A phenylalanine ringed by charged helical side chains marks this site on a site-specific integrase from an unclassified Colwellia. The binder is a nanobody, numbered sequentially along its chain rather than by an antibody scheme. All structures and binding effects here are computed, not measured.

Target: MNISTHFDPALRQRINEDMSLRKLATKTQISYIRAINRLCEYLQHSPENITHEELREFQLFLVNDGSSGTTINSMISGLKFLYQTTLDKPQTVSKLSYIPVARNLPIVLA

Starting binder: QVQLVESGGGVVQPGRSLRLSCAASGSISGIKTEGWYRQAPGKQRELVASILVLSGRTNYADSVKGRFTISRDNSKNTMYLQMNSLKPEDTAVYYCYAKVPTLGPGGDIETYDYWGQGTQVTVSS

Here is the predicted structure of the unmutated complex.
Amino acid sequence: MNISTHFDPALRQRINEDMSLRKLATKTQISYIRAINRLCEYLQHSPENITHEELREFQLFLVNDGSSGTTINSMISGLKFLYQTTLDKPQTVSKLSYIPVARNLPIVLA
Amino acid sequence: QVQLVESGGGVVQPGRSLRLSCAASGSISGIKTEGWYRQAPGKQRELVASILVLSGRTNYADSVKGRFTISRDNSKNTMYLQMNSLKPEDTAVYYCYAKVPTLGPGGDIETYDYWGQGTQVTVSS
């Protein structure tokens, strides 16, 4: 995973510390860092200065590019962790909602 | 597949103004950052100004602050560089550029740069 130049090393260290303090599973920690890194590269600036519109556009970018709802929702969890826990900006993600995911698609024959 | 076309270059006397335009066409909905670079003879290409399409946040090289203004008309997908108080040191080929984030292999974001062909600006008496 190439780290975006917009993902400040000090911020990443802070996130890592917050995840360690909460004993998050290793796979969860990797998933969160990947989500935040993708956001940073998409934004082309620090995620600390994100707007509601930028966050909405990022979610649409993922949907329009064909990412699965499960993948998108995993990334949303990482972004909620960043803003709610590390940055203490819960209002930044207050409207960031999970995308509906169908468990199984029924096959309906006539 | 973004195409960028610059216009507005020319020869002007010191102290005069020029306005450069950069029209974007093709798959333009993905453009997140636009800007201008310039390259004087014998020098490396340098950033002049940039603008984030959605937020409108701008950035300028120190050498042009207060004299140059970047702006964007979202309805025309056209970016402008207003160059006031031009100096001989501003003589260069000016290139517009655009950055487009995409999902690459493995699901990482890859940011592609697109460049125009350049327009000559010459400031001389």

At the start, the binder's CDR3 loop lies against target Arg38, Glu41, Tyr42 and Phe61, while CDR2 reaches target Glu53, Glu54 and Glu57. Every change is made to the binder's running best.

## Step 1

Q: How would p.Ser55Leu/p.Gly104Asp/p.Thr111Asn change engagement with the target?

A: It strengthens predicted engagement, and all three changes carry forward. In CDR2, serine only grazed target Glu54, whereas leucine rests against Glu53 and Glu57. In CDR3, Asp104 brushes target Arg38, and Asn111 hydrogen-bonds to the backbone of target Glu41, a residue threonine also bonded. No change can be credited alone.

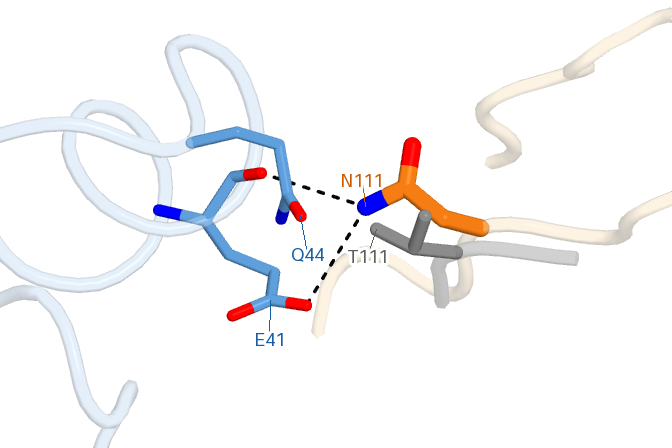
Binder p.Thr111Asn beside target Glu41 and Gln44, with the old side chain gray, the new one orange and target residues blue. Only one of the repeated predictions is pictured each time, with dashes for its possible hydrogen bonds; the text goes by what most predictions agree on, which may be fewer bonds.

## Step 2

Q: Suppose someone swapped in p.Leu103Gly. Would that be an upgrade for binding?

A: No, a large predicted downgrade. This CDR3 leucine lay against target Arg38 and Phe61, and with glycine the binder cannot be placed reliably. Removing the side chain probably costs nonpolar contact and loosens the loop.

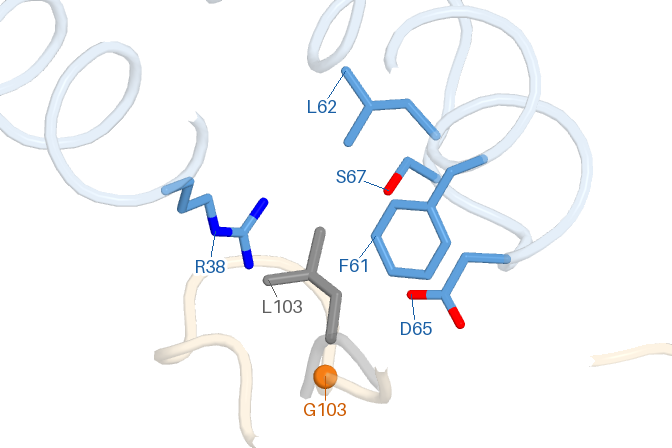
Binder p.Leu103Gly near target Arg38 and Phe61.

## Step 3

Q: Assuming p.Leu54Thr/p.Gly107Asp/p.Asp108Met/p.Ile109Leu were built, would it beat the running best at binding?

A: Probably not; it is predicted to fall short. Thr54 only skims target Glu57, where leucine rested. Asp107 gains a salt bridge to target Arg34 but loses glycine's backbone hydrogen bond to Arg38. Met108 gives up the bond to target Asn2, while Leu109 keeps isoleucine's partners. The lost bonds may outweigh the new pairing.

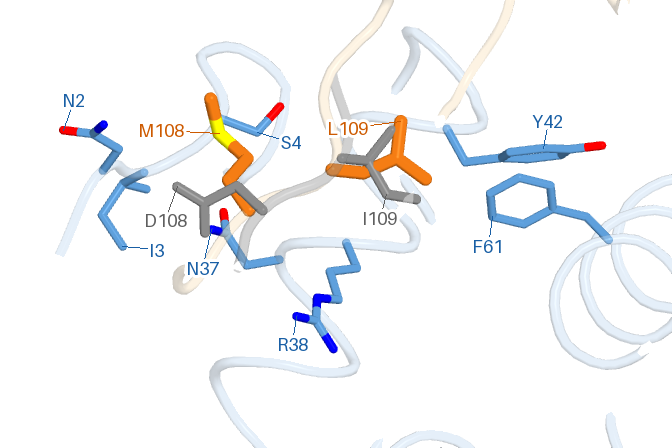
Binder p.Ile109Leu/p.Asp108Met near target Asn2, Arg38, Tyr42 and Phe61.

## Step 4

Q: How would p.Thr102Ser/p.Leu103Pro/p.Asp108Glu/p.Ile109Val change engagement?

A: It sharply weakens predicted engagement, leaving no trustworthy placement. Binder Leu103 and Ile109 both covered target Arg38 and Phe61. Shrinking both, with proline also constraining the backbone, could undermine CDR3, though the other changes may contribute.

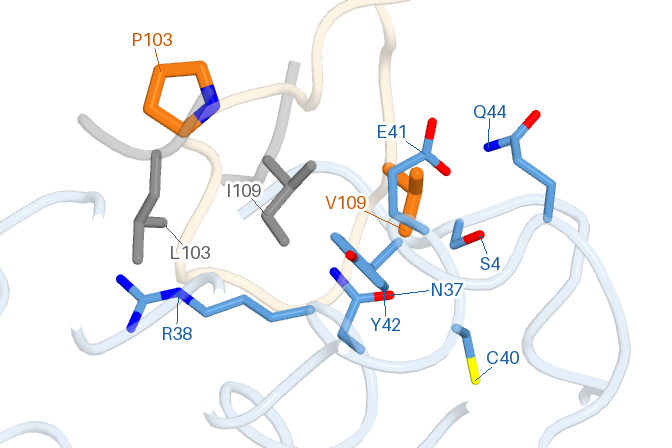
Binder p.Ile109Val/p.Leu103Pro laid onto the earlier design's pose, near target Arg38, Glu41 and Tyr42.

## Step 5

Q: Would swapping in p.Leu55Ile/p.Arg57Met/p.Leu103Met/p.Gly107Asn be an upgrade?

A: No, a steep predicted downgrade, with no dependable pose. The changes disturb both Leu55's contact with target Glu53 and Glu57 and the grip of Leu103 and Gly107 on target Arg38. Glycine may permit a turn that asparagine disfavors, but the cause is not isolated.

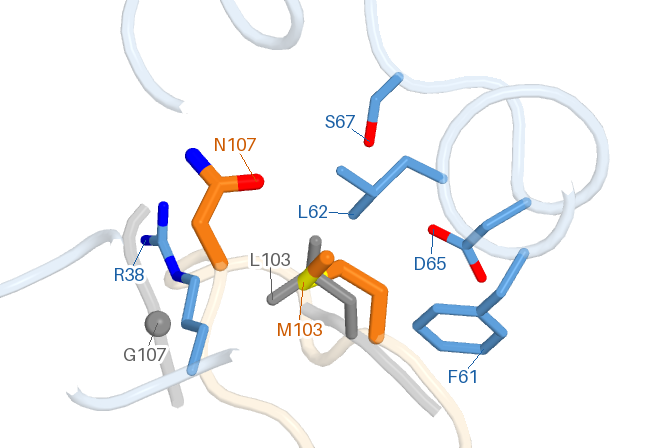
Binder p.Leu103Met/p.Gly107Asn near target Arg38 and Phe61.

## Step 6

Q: If built, would p.Leu55Asn/p.Asp108Tyr/p.Asn111His outbind the running best?

A: Probably not; it is expected to trail. Asn55 loses leucine's hold on target Glu53 and Glu57, and Tyr108 touches target Asn2 without aspartate's hydrogen bond. His111 keeps the bond to target Glu41 and adds contact with Tyr42 and Gln44, apparently too little to compensate.

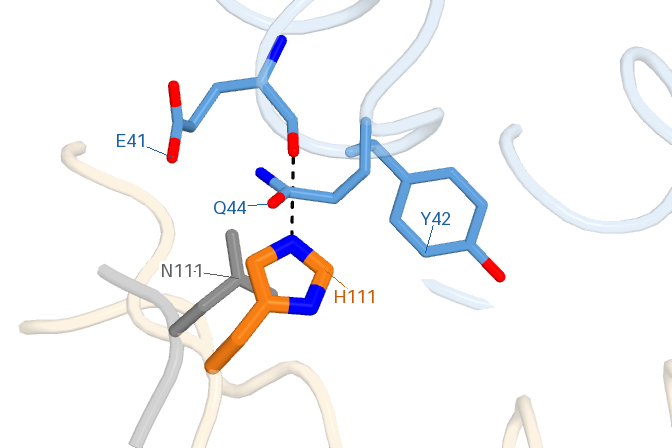
Binder p.Asn111His beside target Glu41, Tyr42 and Gln44.

## Step 7

Q: How would p.Arg57Asn change engagement?

A: It leaves predicted engagement about unchanged, and the running best stays. The CDR2 arginine only grazed target Glu53, and asparagine finds no lasting partner, so there was probably little to lose.

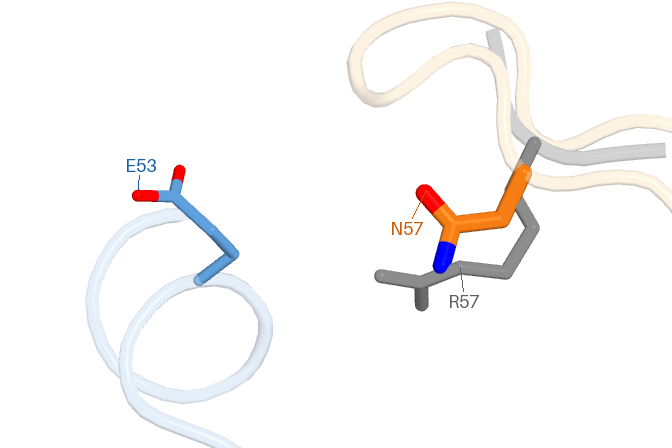
Binder p.Arg57Asn near target Glu53.

## Step 8

Q: Suppose someone swapped in p.Ile109Lys. Would binding improve?

A: No, a major predicted downgrade, and the pose becomes uncertain. This CDR3 isoleucine nestled among target Arg38, Glu41, Tyr42 and Phe61. Lysine likely brings a poorly tolerated charge against the aromatic rings and close to that arginine.

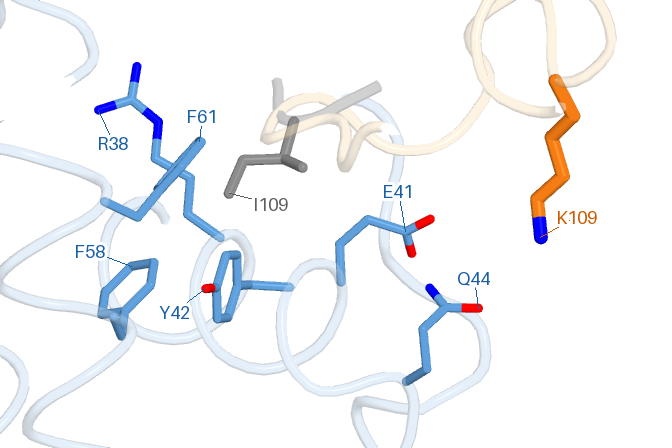
Binder p.Ile109Lys laid onto the earlier design's pose, among target Arg38, Glu41, Tyr42 and Phe61.

## Step 9

Q: Assuming p.Thr33Ser/p.Glu34Met/p.Pro101Ala/p.Asn111Arg were built, would it beat the running best?

A: Probably not; it is predicted to fall far short, without a settled pose. Binder Pro101 lay against target Tyr42 and Phe61, and Asn111 bonded to Glu41, so either replacement could hurt. The two CDR1 residues had no stable target contact but might support the loops.

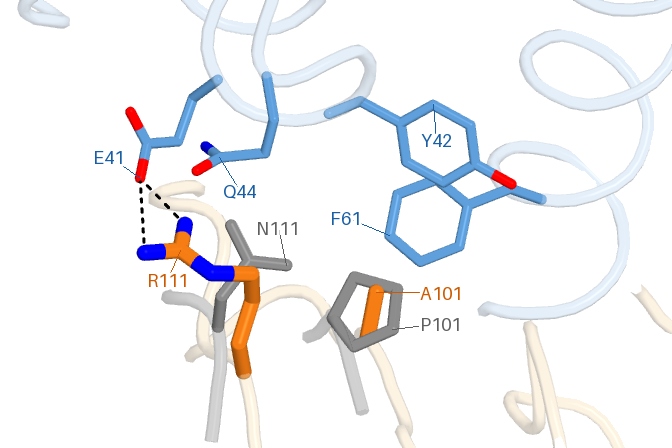
Binder p.Asn111Arg/p.Pro101Ala near target Glu41, Tyr42 and Phe61.

## Step 10

Q: How would p.Ile109Arg change engagement?

A: It greatly weakens predicted engagement, and no convincing pose emerges. Arginine, like lysine, fails to replace isoleucine beside target Tyr42 and Phe61. Despite nearby target Glu41, this spot seems to prefer a nonpolar side chain to a long, positive one.

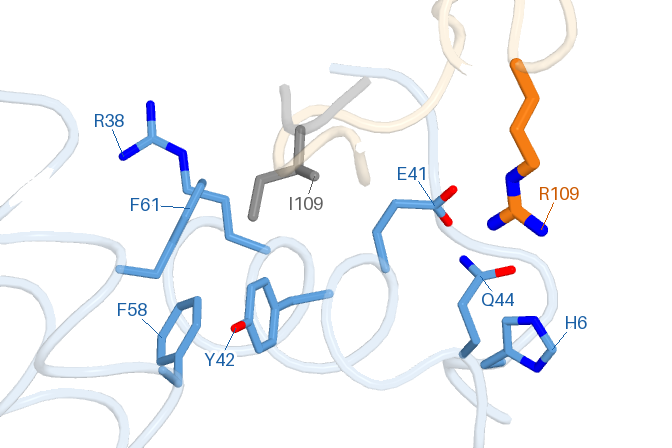
Binder p.Ile109Arg laid onto the earlier design's pose, among target Arg38, Glu41, Tyr42 and Phe61.

## Step 11

Q: Would swapping in p.Pro101Val be an upgrade?

A: Yes, a large predicted upgrade, and it carries forward. This CDR3 valine meets target Tyr42 and Phe61 just as proline did. The new contacts are elsewhere: binder Lys32 forms a salt bridge with target Glu57, and binder Leu54 reaches target Leu60 and Phe61. Releasing proline's backbone constraint may let neighboring loops settle closer.

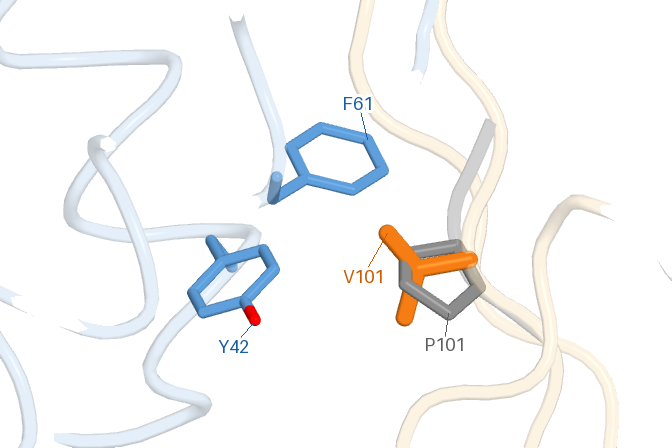
Binder p.Pro101Val against target Tyr42 and Phe61.

## Step 12

Q: If built, would p.Leu55Val/p.Thr102Glu/p.Asp108Glu outbind the running best?

A: Probably not; it is expected to lag far behind. The shorter Val55 keeps target Arg56 and Glu57 but loses Glu53. The longer Glu108 loses aspartate's hydrogen bond to target Asn2, while position 102 still only brushes target Phe61. Side-chain length may matter even when chemistry is conserved.

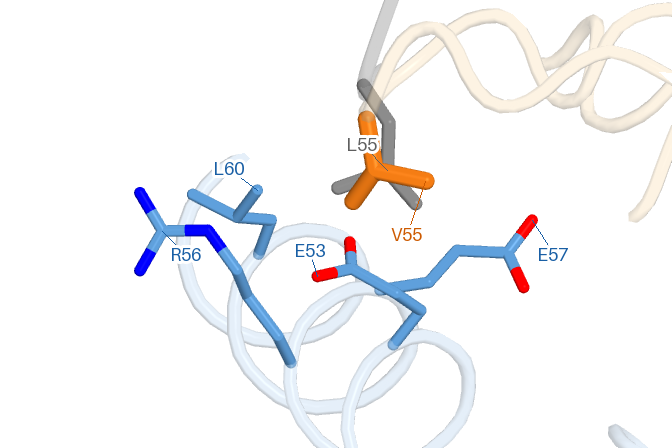
Binder p.Leu55Val near target Glu53, Arg56 and Glu57.

## Step 13

Q: How would p.Asn111Ala change engagement?

A: It weakens predicted engagement. Asparagine bonded to the backbone of target Glu41 and leaned on Gln44, and alanine does neither. Reaching this edge of the site evidently helps.

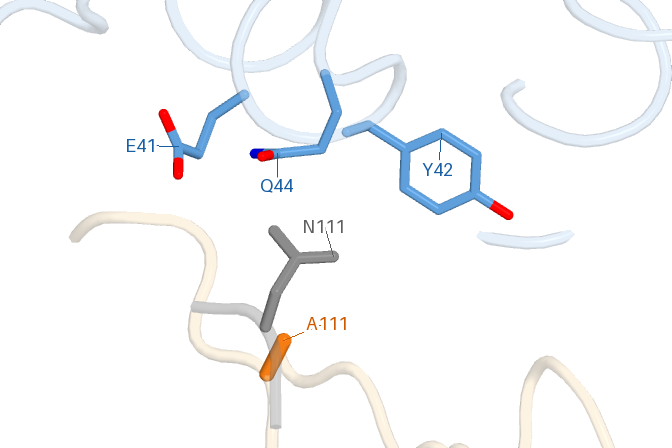
Binder p.Asn111Ala near target Glu41, Tyr42 and Gln44.

## Step 14

Q: Suppose someone swapped in p.Leu54Phe/p.Leu55Ile/p.Val101Pro. Would that be an upgrade?

A: No, a heavy predicted downgrade. Phe54 loses target Leu60 and Phe61, Ile55 shifts off target Arg56 and Glu57, and binder Lys32 loses its salt bridge. Restoring proline undoes the previous gain and could explain much of this, so the CDR2 changes cannot be judged separately.

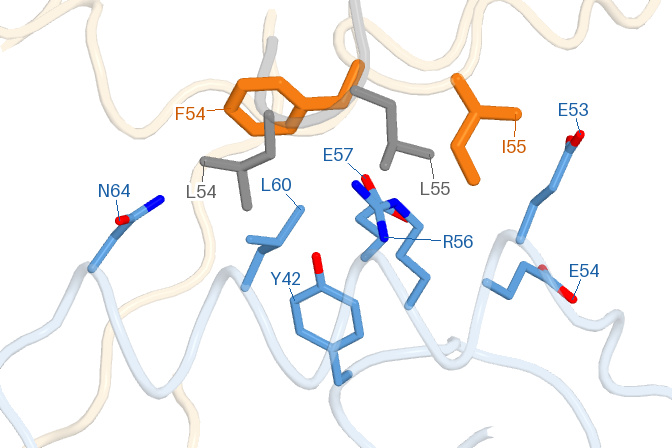
Binder p.Leu54Phe/p.Leu55Ile near target Glu53, Glu57 and Leu60.

## Step 15

Q: Assuming p.Thr33Glu/p.Leu103Phe/p.Asn111Val were built, would it beat the running best?

A: Probably not; they are predicted to be even, and the running best stays. Phe103 keeps target Arg38 and Phe61 and adds Leu62 and Asp65. Val111 retains target Gln44 but drops the bond to Glu41, and position 33 still has no partner. Gains and losses may cancel.

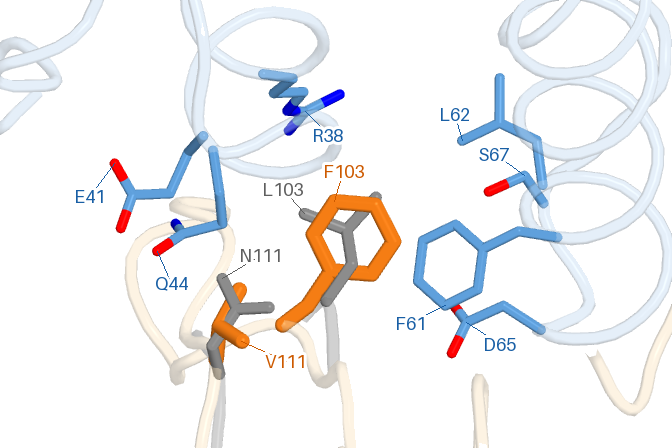
Binder p.Leu103Phe/p.Asn111Val near target Arg38, Gln44, Phe61 and Leu62.

## Step 16

Q: How would p.Leu103Tyr change engagement?

A: It strongly weakens predicted engagement. Tyrosine keeps leucine's partners, adds target Leu62 and Asp65, and hydrogen-bonds to target Arg38, so the contacts do not explain the drop. Since phenylalanine was tolerated alongside other changes, burying the hydroxyl may be the cost.

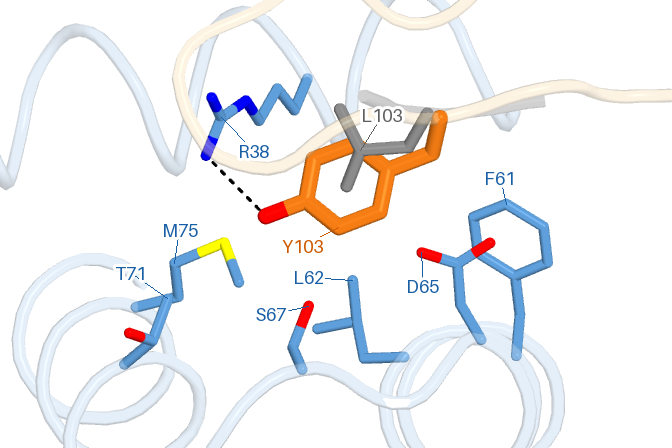
Binder p.Leu103Tyr among target Arg38, Phe61, Leu62 and Asp65.

## Step 17

Q: Would swapping in p.Gly30Ser/p.Leu52Lys/p.Asn111Ala be an upgrade?

A: No, a severe predicted downgrade, with the pose in doubt. Ala111 alone did less harm, suggesting that the CDR1 or CDR2 change adds to it. Yet binder Gly30 had no stable contact and Leu52 only skimmed target Glu57, so the reason is unclear.

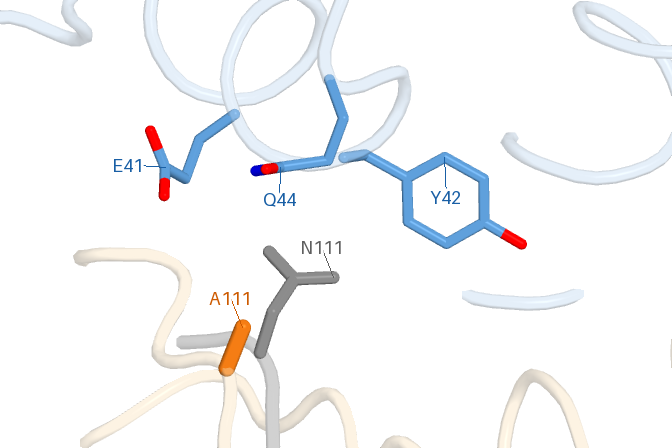
Binder p.Asn111Ala shown with target Glu41, Tyr42 and Gln44.

## Step 18

Q: If built, would p.Leu52Arg/p.Arg57Thr/p.Thr102Arg/p.Glu110Ser outbind the running best?

A: Most likely, yes; it is predicted to bind better and is kept. Where leucine skimmed target Glu57, Arg52 forms salt bridges with both Glu54 and Glu57. Thr57 gives up arginine's bridge to target Glu53, Arg102 only brushes target Phe61, and Ser110 has no partner. The new bridges plausibly help, though none of these changes was tested alone.

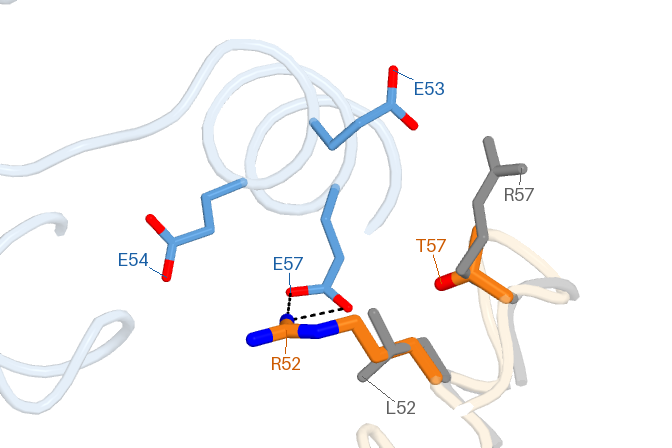
Binder p.Leu52Arg/p.Arg57Thr near target Glu53, Glu54 and Glu57.

## What the target wants

The best design comes from step 18, with a confidently modelled interface and far better predicted binding than the start.

Final binder: QVQLVESGGGVVQPGRSLRLSCAASGSISGIKTEGWYRQAPGKQRELVASIRVLLGTTNYADSVKGRFTISRDNSKNTMYLQMNSLKPEDTAVYYCYAKVVRLDPGGDISNYDYWGQGTQVTVSS

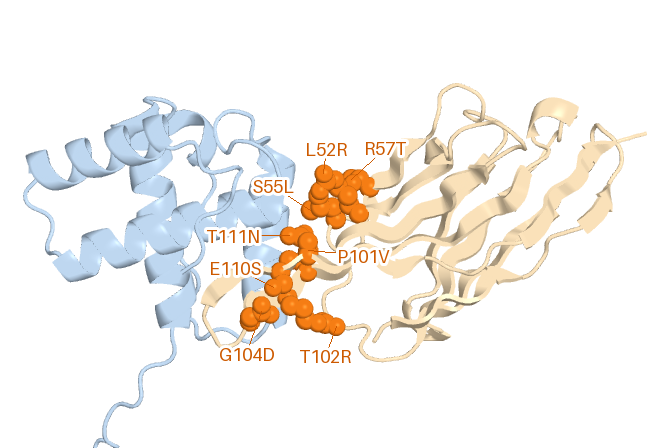
The final complex, with the target pale blue, the binder pale orange and side chains that differ from the start as orange spheres.

The predictions favor nonpolar cover over target Tyr42, Phe61 and the stem of Arg38, supplied by binder Val101, Leu103 and Ile109. Around it, they favor binder Gly107, Asp108 and Asn111, which hydrogen-bond to target Arg38, Asn2 and Glu41, respectively.

Along the target's acidic helix, the favored design places leucines at binder positions 54 and 55 and Arg52 against target Glu54 and Glu57, with binder Lys32 bonding to the backbone of target Tyr42. Positive charge alone may not suffice, since the variant with Lys52 fared badly.

In the binder, the predictions argue against positive charge at 109, glycine or tyrosine at 103, alanine at 111, and proline in place of valine at 101.